# Nanobody mutations at a helical site on YjbR

A lone tyrosine sits on a strand beside the helices that form most of this site on YjbR, a protein from Actinomycetes. Around it lie small hydrophobic side chains and many acidic ones. Nothing was measured in a lab: the structures and the effects of mutations were all computed.

Target sequence: MPDRPDVPPALVERLRGLLRFPECHEEDAWTGVRWRVRKATVAHVFGGEDQLFRVTFRAEPQEVRAFEHLGHPYFRAGWGVDAVGVVLDGGTDWDEMAELLTDSYCIQAPRQLADAVDRPEPAG

Starting nanobody: QVQLQESGGGLVQAGGSLRLSCKASGITFRFAFTTWYRQAPGKERELVALIINVGKTFTVDSVKGRFTISRDNVQNTVYLEMNNLKPEDTAVYYCNAYDRRRREEYWGQGTQVTVSS

This is the structural model for those sequences.
Amino acid sequence: MPDRPDVPPALVERLRGLLRFPECHEEDAWTGVRWRVRKATVAHVFGGEDQLFRVTFRAEPQEVRAFEHLGHPYFRAGWGVDAVGVVLDGGTDWDEMAELLTDSYCIQAPRQLADAVDRPEPAG
Amino acid sequence: QVQLQESGGGLVQAGGSLRLSCKASGITFRFAFTTWYRQAPGKERELVALIINVGKTFTVDSVKGRFTISRDNVQNTVYLEMNNLKPEDTAVYYCNAYDRRRREEYWGQGTQVTVSS
Repeated sequence: MPDRPDVPPALVERLRGLLRFPECHEEDAWTGVRWRVRKATVAHVFGGEDQLFRVTFRAEPQEVRAFEHLGHPYFRAGWGVDAVGVVLDGGTDWDEMAELLTDSYCIQAPRQLADAVDRPEPAG
Repeated sequence: QVQLQESGGGLVQAGGSLRLSCKASGITFRFAFTTWYRQAPGKERELVALIINVGKTFTVDSVKGRFTISRDNVQNTVYLEMNNLKPEDTAVYYCNAYDRRRREEYWGQGTQVTVSS
């Protein structure tokens, strides 16, 4: 059976840097590494049988639908849950990833914690 | 007050071209997912094309190669360039924006496109 690769420590470190939110903490999962606020999962990184890594996170329903239409590298994660994933490769837009992970935290966190999070300001 | 204003519709002969514009006030398209929908008489509203905040686009198969969605962040305007128009493209076209900062959906009033055979 194809093995799923372990997530490299460097990739975990990069994601950790993007997930520095109040009460957001990192833990080992059955496969890979996840970040949670209280009991809610914000992000999960794991290896696939295709030997590529992917990050799953929460998104608003309208965003999930748009990402589903766009296709690769996006994919719909979890049946019946508003969650999306990105297959990571050398072309990954890490500024986009930061925005997506921030949005996932703000969806999952209690309102008071989410309201305290600074979001990137737009140009113009 | 958020407003989306479509323009650029009209009557055109088959094979012709139109460019629809959706100008926004009260929101910034750079932080929105923007979708063009259309609705022909007696039919359900259907997605035509979308552009997400980072600029990636999707266009449905029925208009792929003929329609192109784009965005001008300076003018805060989203466009739908429509080429090689066909009578079946006749519909009211609506601009829809999901503002990710407010987490709210907004609709324009619609603009009529009529393609004569």

Numbering runs sequentially along each chain and follows no antibody scheme. At the start, the binder's Phe33, Leu50, Ile52, Lys56 and Phe58 covered a target patch running from Ala66 to the tyrosine, Tyr74, while CDR3 faced the acidic residues. Each design was built on and compared with the reference, the best design up to that point.

## F31N

F31N in CDR1 increased predicted affinity and became the reference. The phenylalanine had rested on the target's Pro122, whereas asparagine only grazed Glu121 and Pro122. A polar residue may suit this acidic loop, but the contacts did not explain the gain.

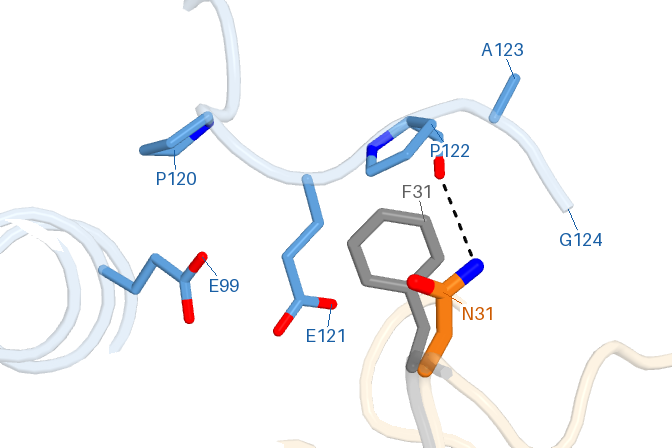
F31N near the target's Glu121 and Pro122, with the old side chain gray, the new one orange and target residues blue. These views use one predicted model apiece and draw its polar contacts as dashes; the text goes by what most predictions agree on, which may be fewer bonds.

## T57L+Y98P+R101Q

Predicted affinity fell sharply with T57L+Y98P+R101Q, and the model could no longer place the binder reliably. The binder's Tyr98 had lain against the target's Glu60, Gln62 and Glu63, while the other two positions made only faint contact. Proline may have distorted CDR3, although no mutation was tested alone.

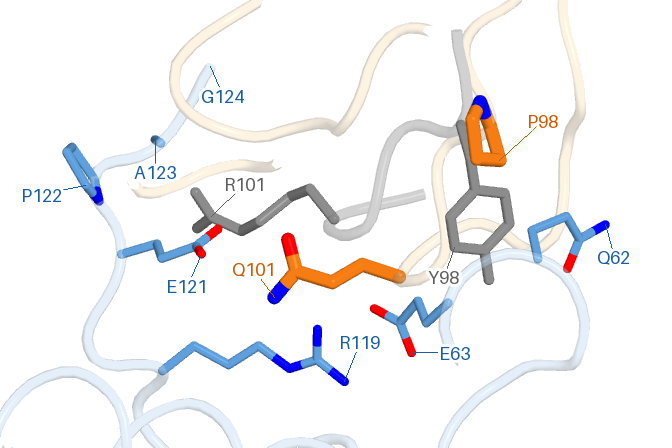
R101Q and Y98P overlaid on the earlier pose, near the target's Gln62, Glu63 and Glu121.

## N53K+K56F+Y98H

N53K+K56F+Y98H was predicted to impair binding severely, leaving no dependable pose. It replaced two hydrogen-bonding residues in CDR2: Asn53, which had bonded to the target's Glu99, and Lys56, which had bonded to its Tyr74. Phenylalanine's side chain cannot donate such a bond, but the blame could not be apportioned.

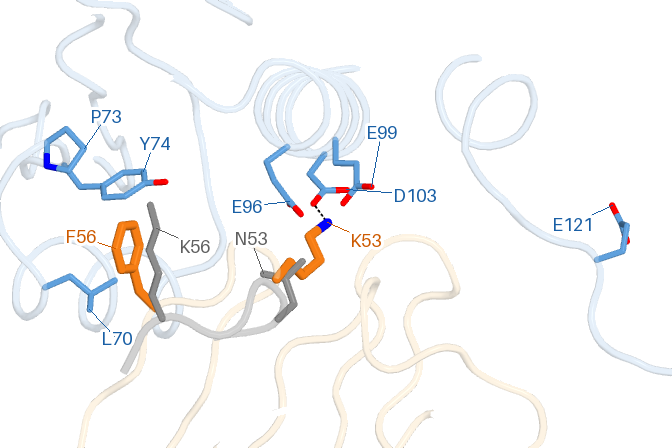
K56F and N53K with the target's Leu70, Tyr74 and Glu99.

## F33G+T57S+R103K

F33G+T57S+R103K came out far behind in the prediction. The binder's Phe33 had covered the target's Glu63, Ala66 and Phe67; glycine hardly reached Gln62. The new lysine formed a salt bridge to the target's Glu60 but gave up arginine's contacts with Cys106 and Ile107. The binder shifted, plausibly because losing the ring left a hollow against the helix.

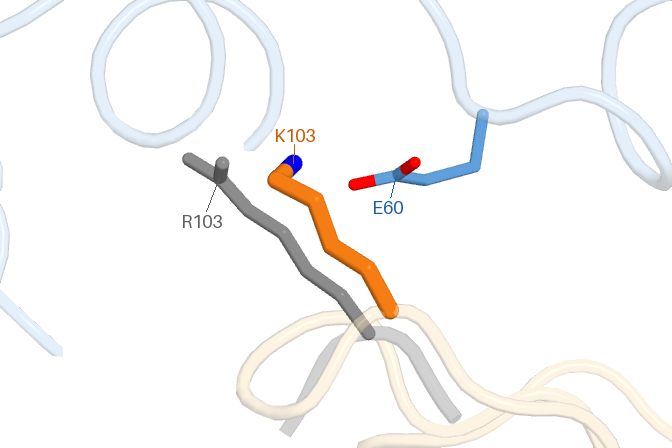
R103K beside the target's Glu60, with the old binder overlaid on the new pose.

## T28Y+Y98H+R103F

T28Y+Y98H+R103F left predicted affinity about level, and the reference stayed. Binder position 28 made no lasting contact either way. Histidine kept tyrosine's packing on the target's Glu60, Gln62 and Glu63, suggesting that another ring could serve. Phenylalanine lay against the target's Glu60 and Arg119, where relief of charge repulsion may have offset the loss of arginine's hydrogen bond to the Cys106 backbone.

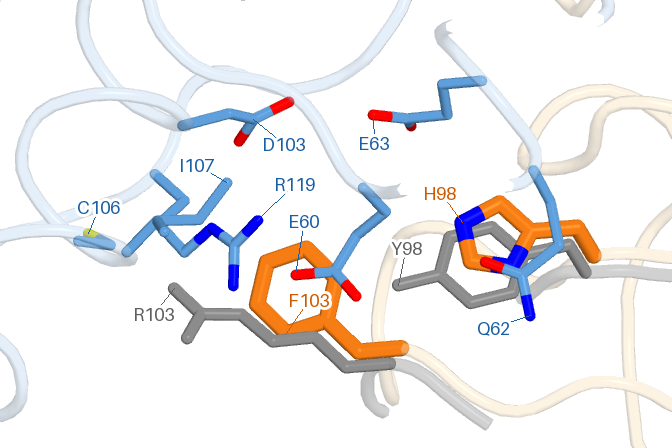
R103F and Y98H near the target's Glu60, Gln62, Glu63 and Arg119.

## R30I+F58Y+R102L

R30I+F58Y+R102L was predicted to improve binding and became the reference. In a shifted pose, the binder's Tyr58 left the target's His69 for Phe67, Leu70 and Tyr74, and hydrogen-bonded to Glu96. The binder's Ile30 gained packing on the target's Pro122, while Leu102 had no stable partner. Either the hydroxyl or the new hydrophobic contact could have helped.

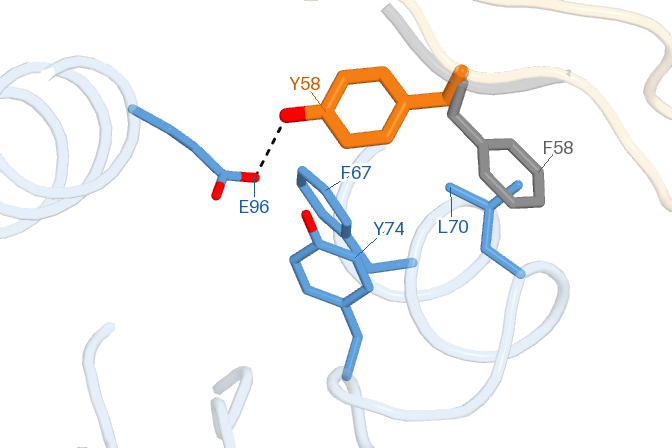
F58Y among the target's Phe67, Leu70, Tyr74 and Glu96, with the old binder overlaid on the new pose.

## L50W+Y58F+R103K

With L50W+Y58F+R103K, predicted affinity decreased steeply. Tryptophan packed on the target's Ala66, Phe67 and Leu70, more closely than leucine had, but the binder's Phe33 lost the target's Phe67, perhaps through crowding. Y58F removed the hydrogen bond to the target's Glu96, and R103K kept only the Glu60 salt bridge. The added bulk did not appear to repay these losses.

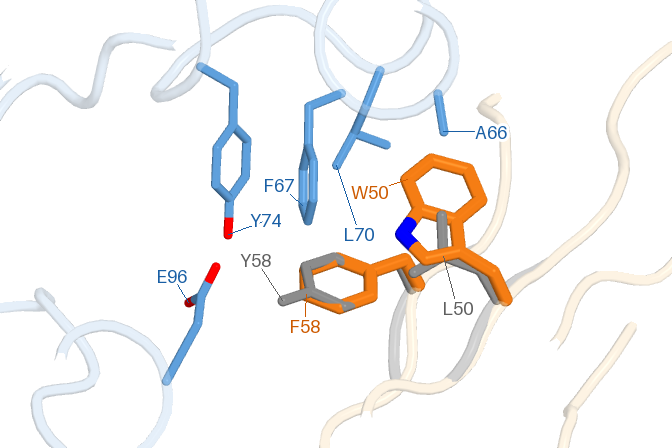
Y58F and L50W with the target's Ala66, Phe67, Leu70, Tyr74 and Glu96.

## V54Y+Y98H+E105N

The prediction put V54Y+Y98H+E105N far behind. The binder's Val54 had made a backbone hydrogen bond to the target's Glu99; tyrosine lost it and packed on Glu96, Glu99 and Leu100 as the pose moved. The histidine and asparagine gained hydrogen bonds to the target's Glu63 and Gln62, respectively. Since Y98H had been tolerated once, the bulky tyrosine was a plausible but unproven cause.

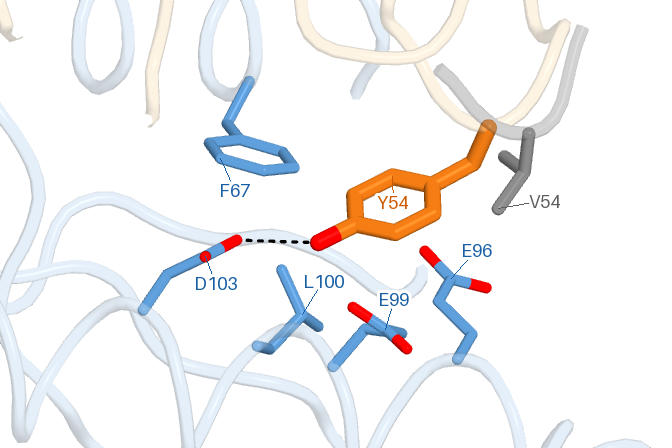
V54Y near the target's Glu96, Glu99 and Leu100, with the old binder overlaid on the new pose.

## Y98K

Y98K alone was predicted to weaken binding greatly. Tyrosine had packed on the target's Glu60 and Gln62 and hydrogen-bonded to Glu60. Lysine only brushed this area, and the binder shifted, costing its Asn53 the bonds to the target's Glu99 and Pro120. Despite the nearby acids, a flat ring seemed to matter more here than positive charge.

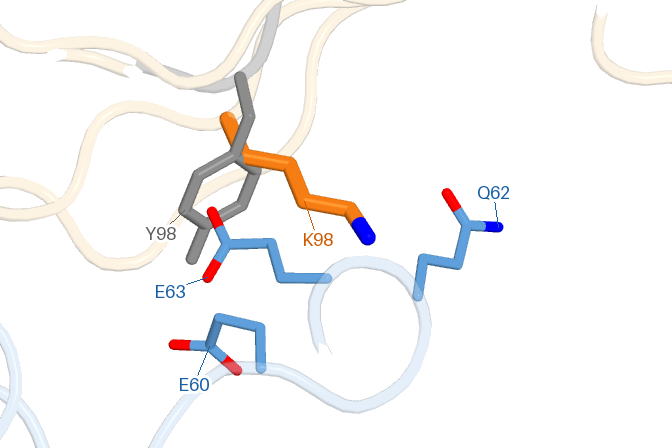
Y98K beside the target's Glu60, Gln62 and Glu63.

## F29R+N31F+V54I

F29R+N31F+V54I came out ahead in the prediction and became the reference. The binder's Ile54 packed on the target's Glu96, where valine had met Glu99 and Pro120. The pose shifted, returning the binder's Leu50 to the target's His69 and its Ile52 to Leu70. The new arginine only skimmed the target's Glu121, and the restored phenylalanine had no stable contact. Reseating CDR2 may have helped, but the contacts singled out no mutation.

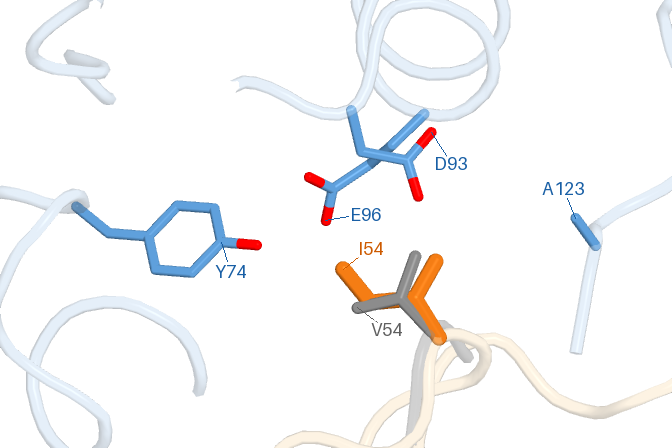
V54I near the target's Tyr74 and Glu96, with the old binder overlaid on the new pose.

## R101P

R101P caused a large decrease in predicted affinity. In this reference, the CDR3 arginine formed a salt bridge with the target's Glu121 and a hydrogen bond to the Arg119 backbone. Proline made neither and scarcely reached the target's Pro120. The lost polar contacts, a constrained CDR3 backbone, or both could account for the drop.

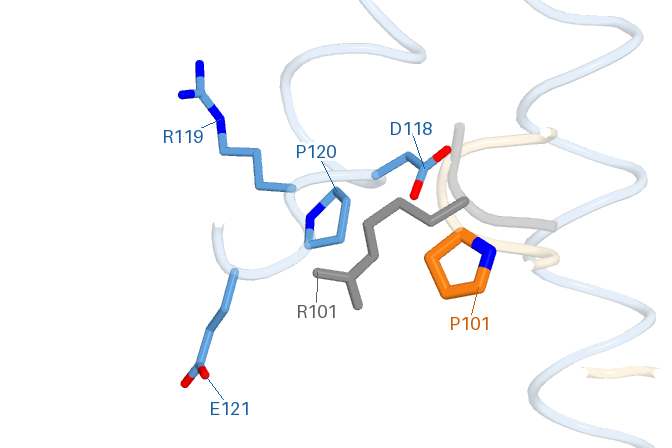
R101P beside the target's Arg119, Pro120 and Glu121.

## A32S+L50V+Y58W

A32S+L50V+Y58W was predicted to impair binding heavily, and its placement was uncertain. The binder's Leu50 and Tyr58 had shared the target's His69 and Leu70, while its Ala32 was peripheral. Shortening one of that pair and enlarging the other may have spoiled their fit to the helix.

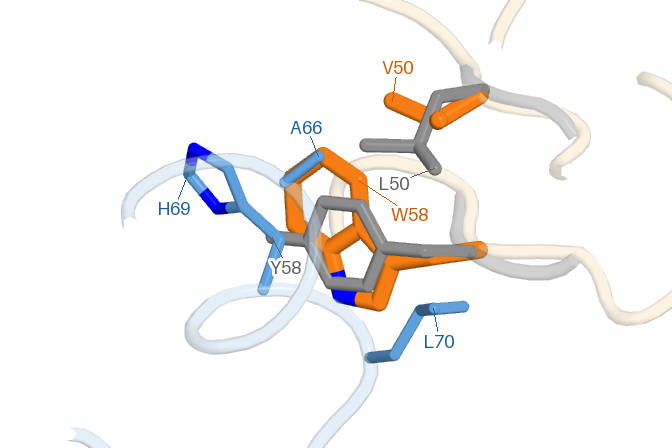
Y58W and L50V overlaid on the earlier pose, near the target's Ala66, His69 and Leu70.

## Y58F

Y58F made no appreciable difference to predicted affinity, so tyrosine stayed. Both rings packed on the target's His69 and Leu70. The earlier hydrogen bond to the target's Glu96 was already absent in this pose, which probably made the hydroxyl dispensable.

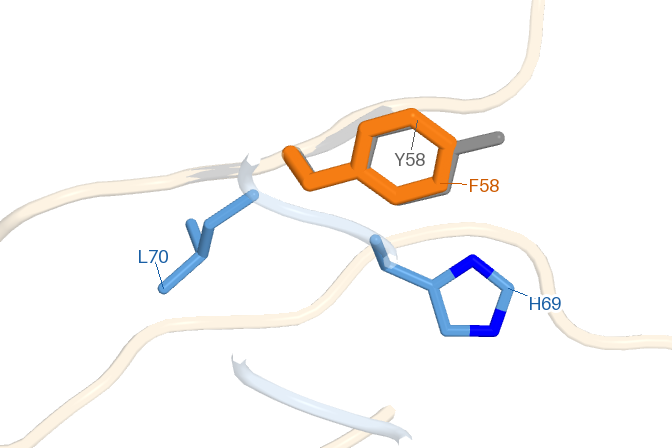
Y58F against the target's His69 and Leu70.

## T57P

Predicted affinity dropped far below the reference with T57P. Threonine and proline both made only glancing contact with the target's Leu70, so the effect was probably indirect. Proline lacks a backbone NH and may have bent the CDR2 strand. The pose moved, and the binder's Leu47 and Leu50 lost the target's His69.

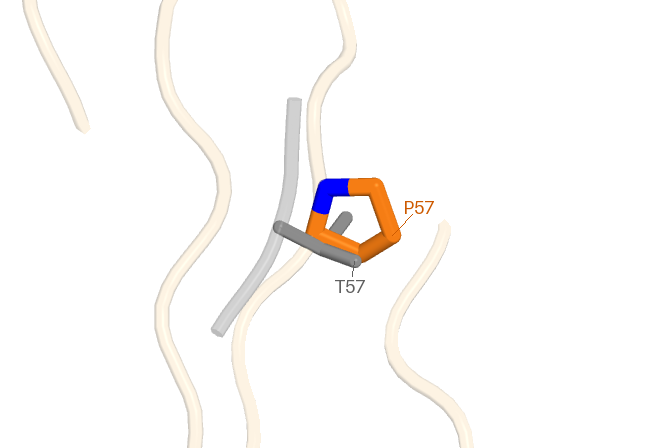
T57P with the old binder overlaid on the new pose and no target residue close enough to draw.

## R29L+N53D+T57R

R29L+N53D+T57R finished far behind in the prediction. The binder's Asn53 had hydrogen-bonded to the target's Glu99 and Ala123 backbone and packed on Pro122. Aspartate instead put a negative charge near the target's Glu99 and Asp103, and the pose shifted. Neither of the other new residues held a contact, making repulsion a likely contributor.

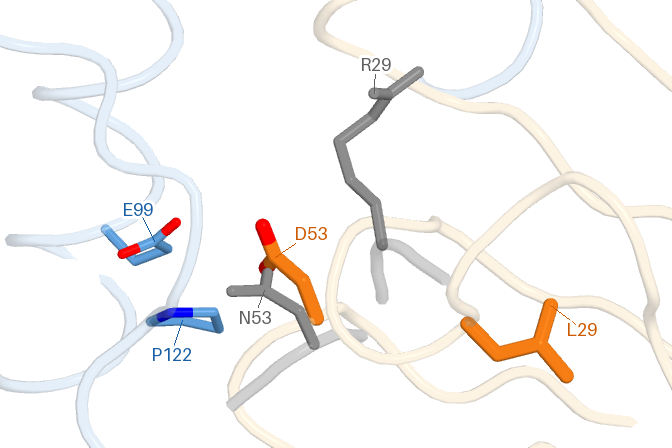
N53D and R29L with the target's Glu99 and Pro122, the old binder overlaid on the new pose.

## F33W+L50D+R103L

F33W+L50D+R103L greatly decreased predicted affinity and gave no trustworthy pose. Aspartate replaced a leucine that had lain on the target's Ala66, His69 and Leu70, where burying a charge would be costly. Tryptophan also enlarged a packed ring, and R103L removed the salt bridges to the target's Glu60 and Asp103. Any of these could have contributed.

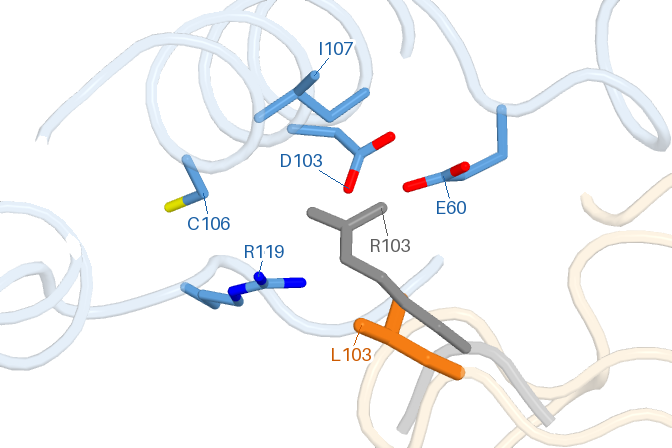
R103L overlaid on the earlier pose, near the target's Glu60, Asp103 and Arg119.

## N53D+I54V+R101S

N53D+I54V+R101S was predicted to impair binding substantially. Aspartate again faced the target's Glu99, valine loosened the packing on Glu96, and serine lost arginine's bonds to Arg119 and Glu121. Together they made the binder more negative against an acidic surface, which probably outweighed a new salt bridge from its Lys56 to the target's Glu96.

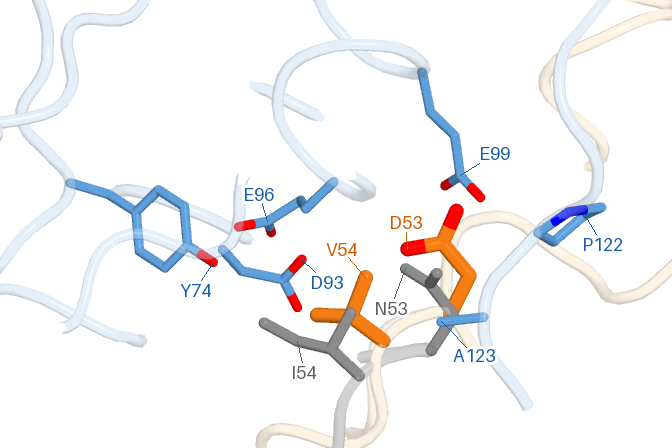
N53D and I54V near the target's Glu96, Glu99, Pro122 and Ala123.

## I52V+Y58L+R100L

I52V+Y58L+R100L led to a large fall in predicted affinity. The binder's Arg100 had bridged the target's Glu63 and Glu99; leucine could not, and settled against Glu60, Asp103, Cys106 and Ile107. The smaller residues at binder positions 52 and 58 both left the target's Leu70 as the pose shifted. The charged and hydrophobic anchors thus appeared to weaken together.

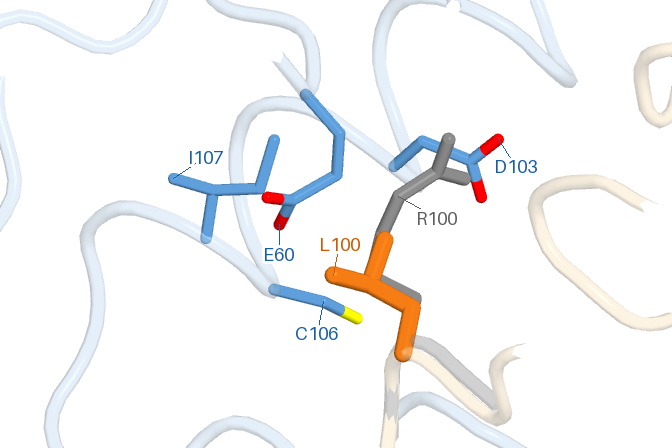
R100L near the target's Glu60, Asp103, Cys106 and Ile107, with the old binder overlaid on the new pose.

## The resulting nanobody

The best design overall came from F29R+N31F+V54I. Relative to the start it carried F29R+R30I+V54I+F58Y+R102L, with position 31 back to phenylalanine. Its predicted affinity was far higher than the starting design's, and its interface was modelled with confidence.

Final sequence: QVQLQESGGGLVQAGGSLRLSCKASGITRIFAFTTWYRQAPGKERELVALIINIGKTYTVDSVKGRFTISRDNVQNTVYLEMNNLKPEDTAVYYCNAYDRRLREEYWGQGTQVTVSS

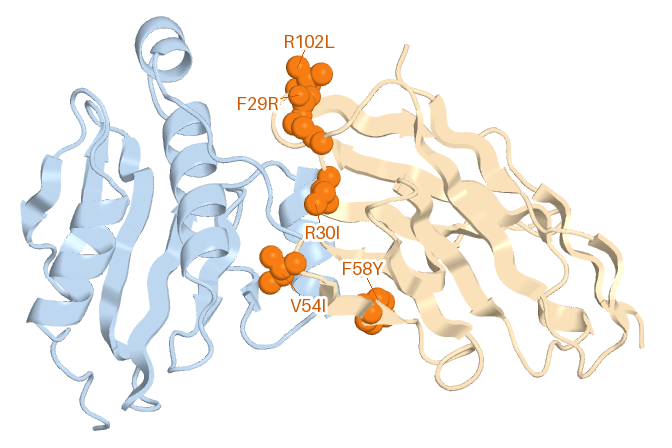
The whole final complex, with the target pale blue, the binder pale orange and side chains that differ from the start as orange spheres.

## What this target wants from a binder

The predictions favor hydrophobic cover over the target's Ala66, His69, Leu70 and Tyr74. The binder supplied it with Phe33, Leu47, Leu50, Ile52, the long side chain of Lys56, and either tyrosine or phenylalanine at 58. Its Ile54 packed on the target's Glu96.

For the acidic surface, they favor well-placed hydrogen-bond donors and arginines. The binder's Asn53 met the target's Glu99, its Arg100 bridged Glu63 and Glu99, and its Arg101 reached Glu121. Binder position 98 suited a ring against the target's Gln62 and Glu63. The binder's Arg103 paired with the target's Glu60 and Asp103, although phenylalanine was tolerated there in one combination.

Single mutations argue against lysine at binder position 98 and proline at 57 or 101. With less certainty, because they arrived in combinations, the predictions also disfavor aspartate at 50 or 53, lysine at 103, and resizing the packed residues at 33, 50 and 52.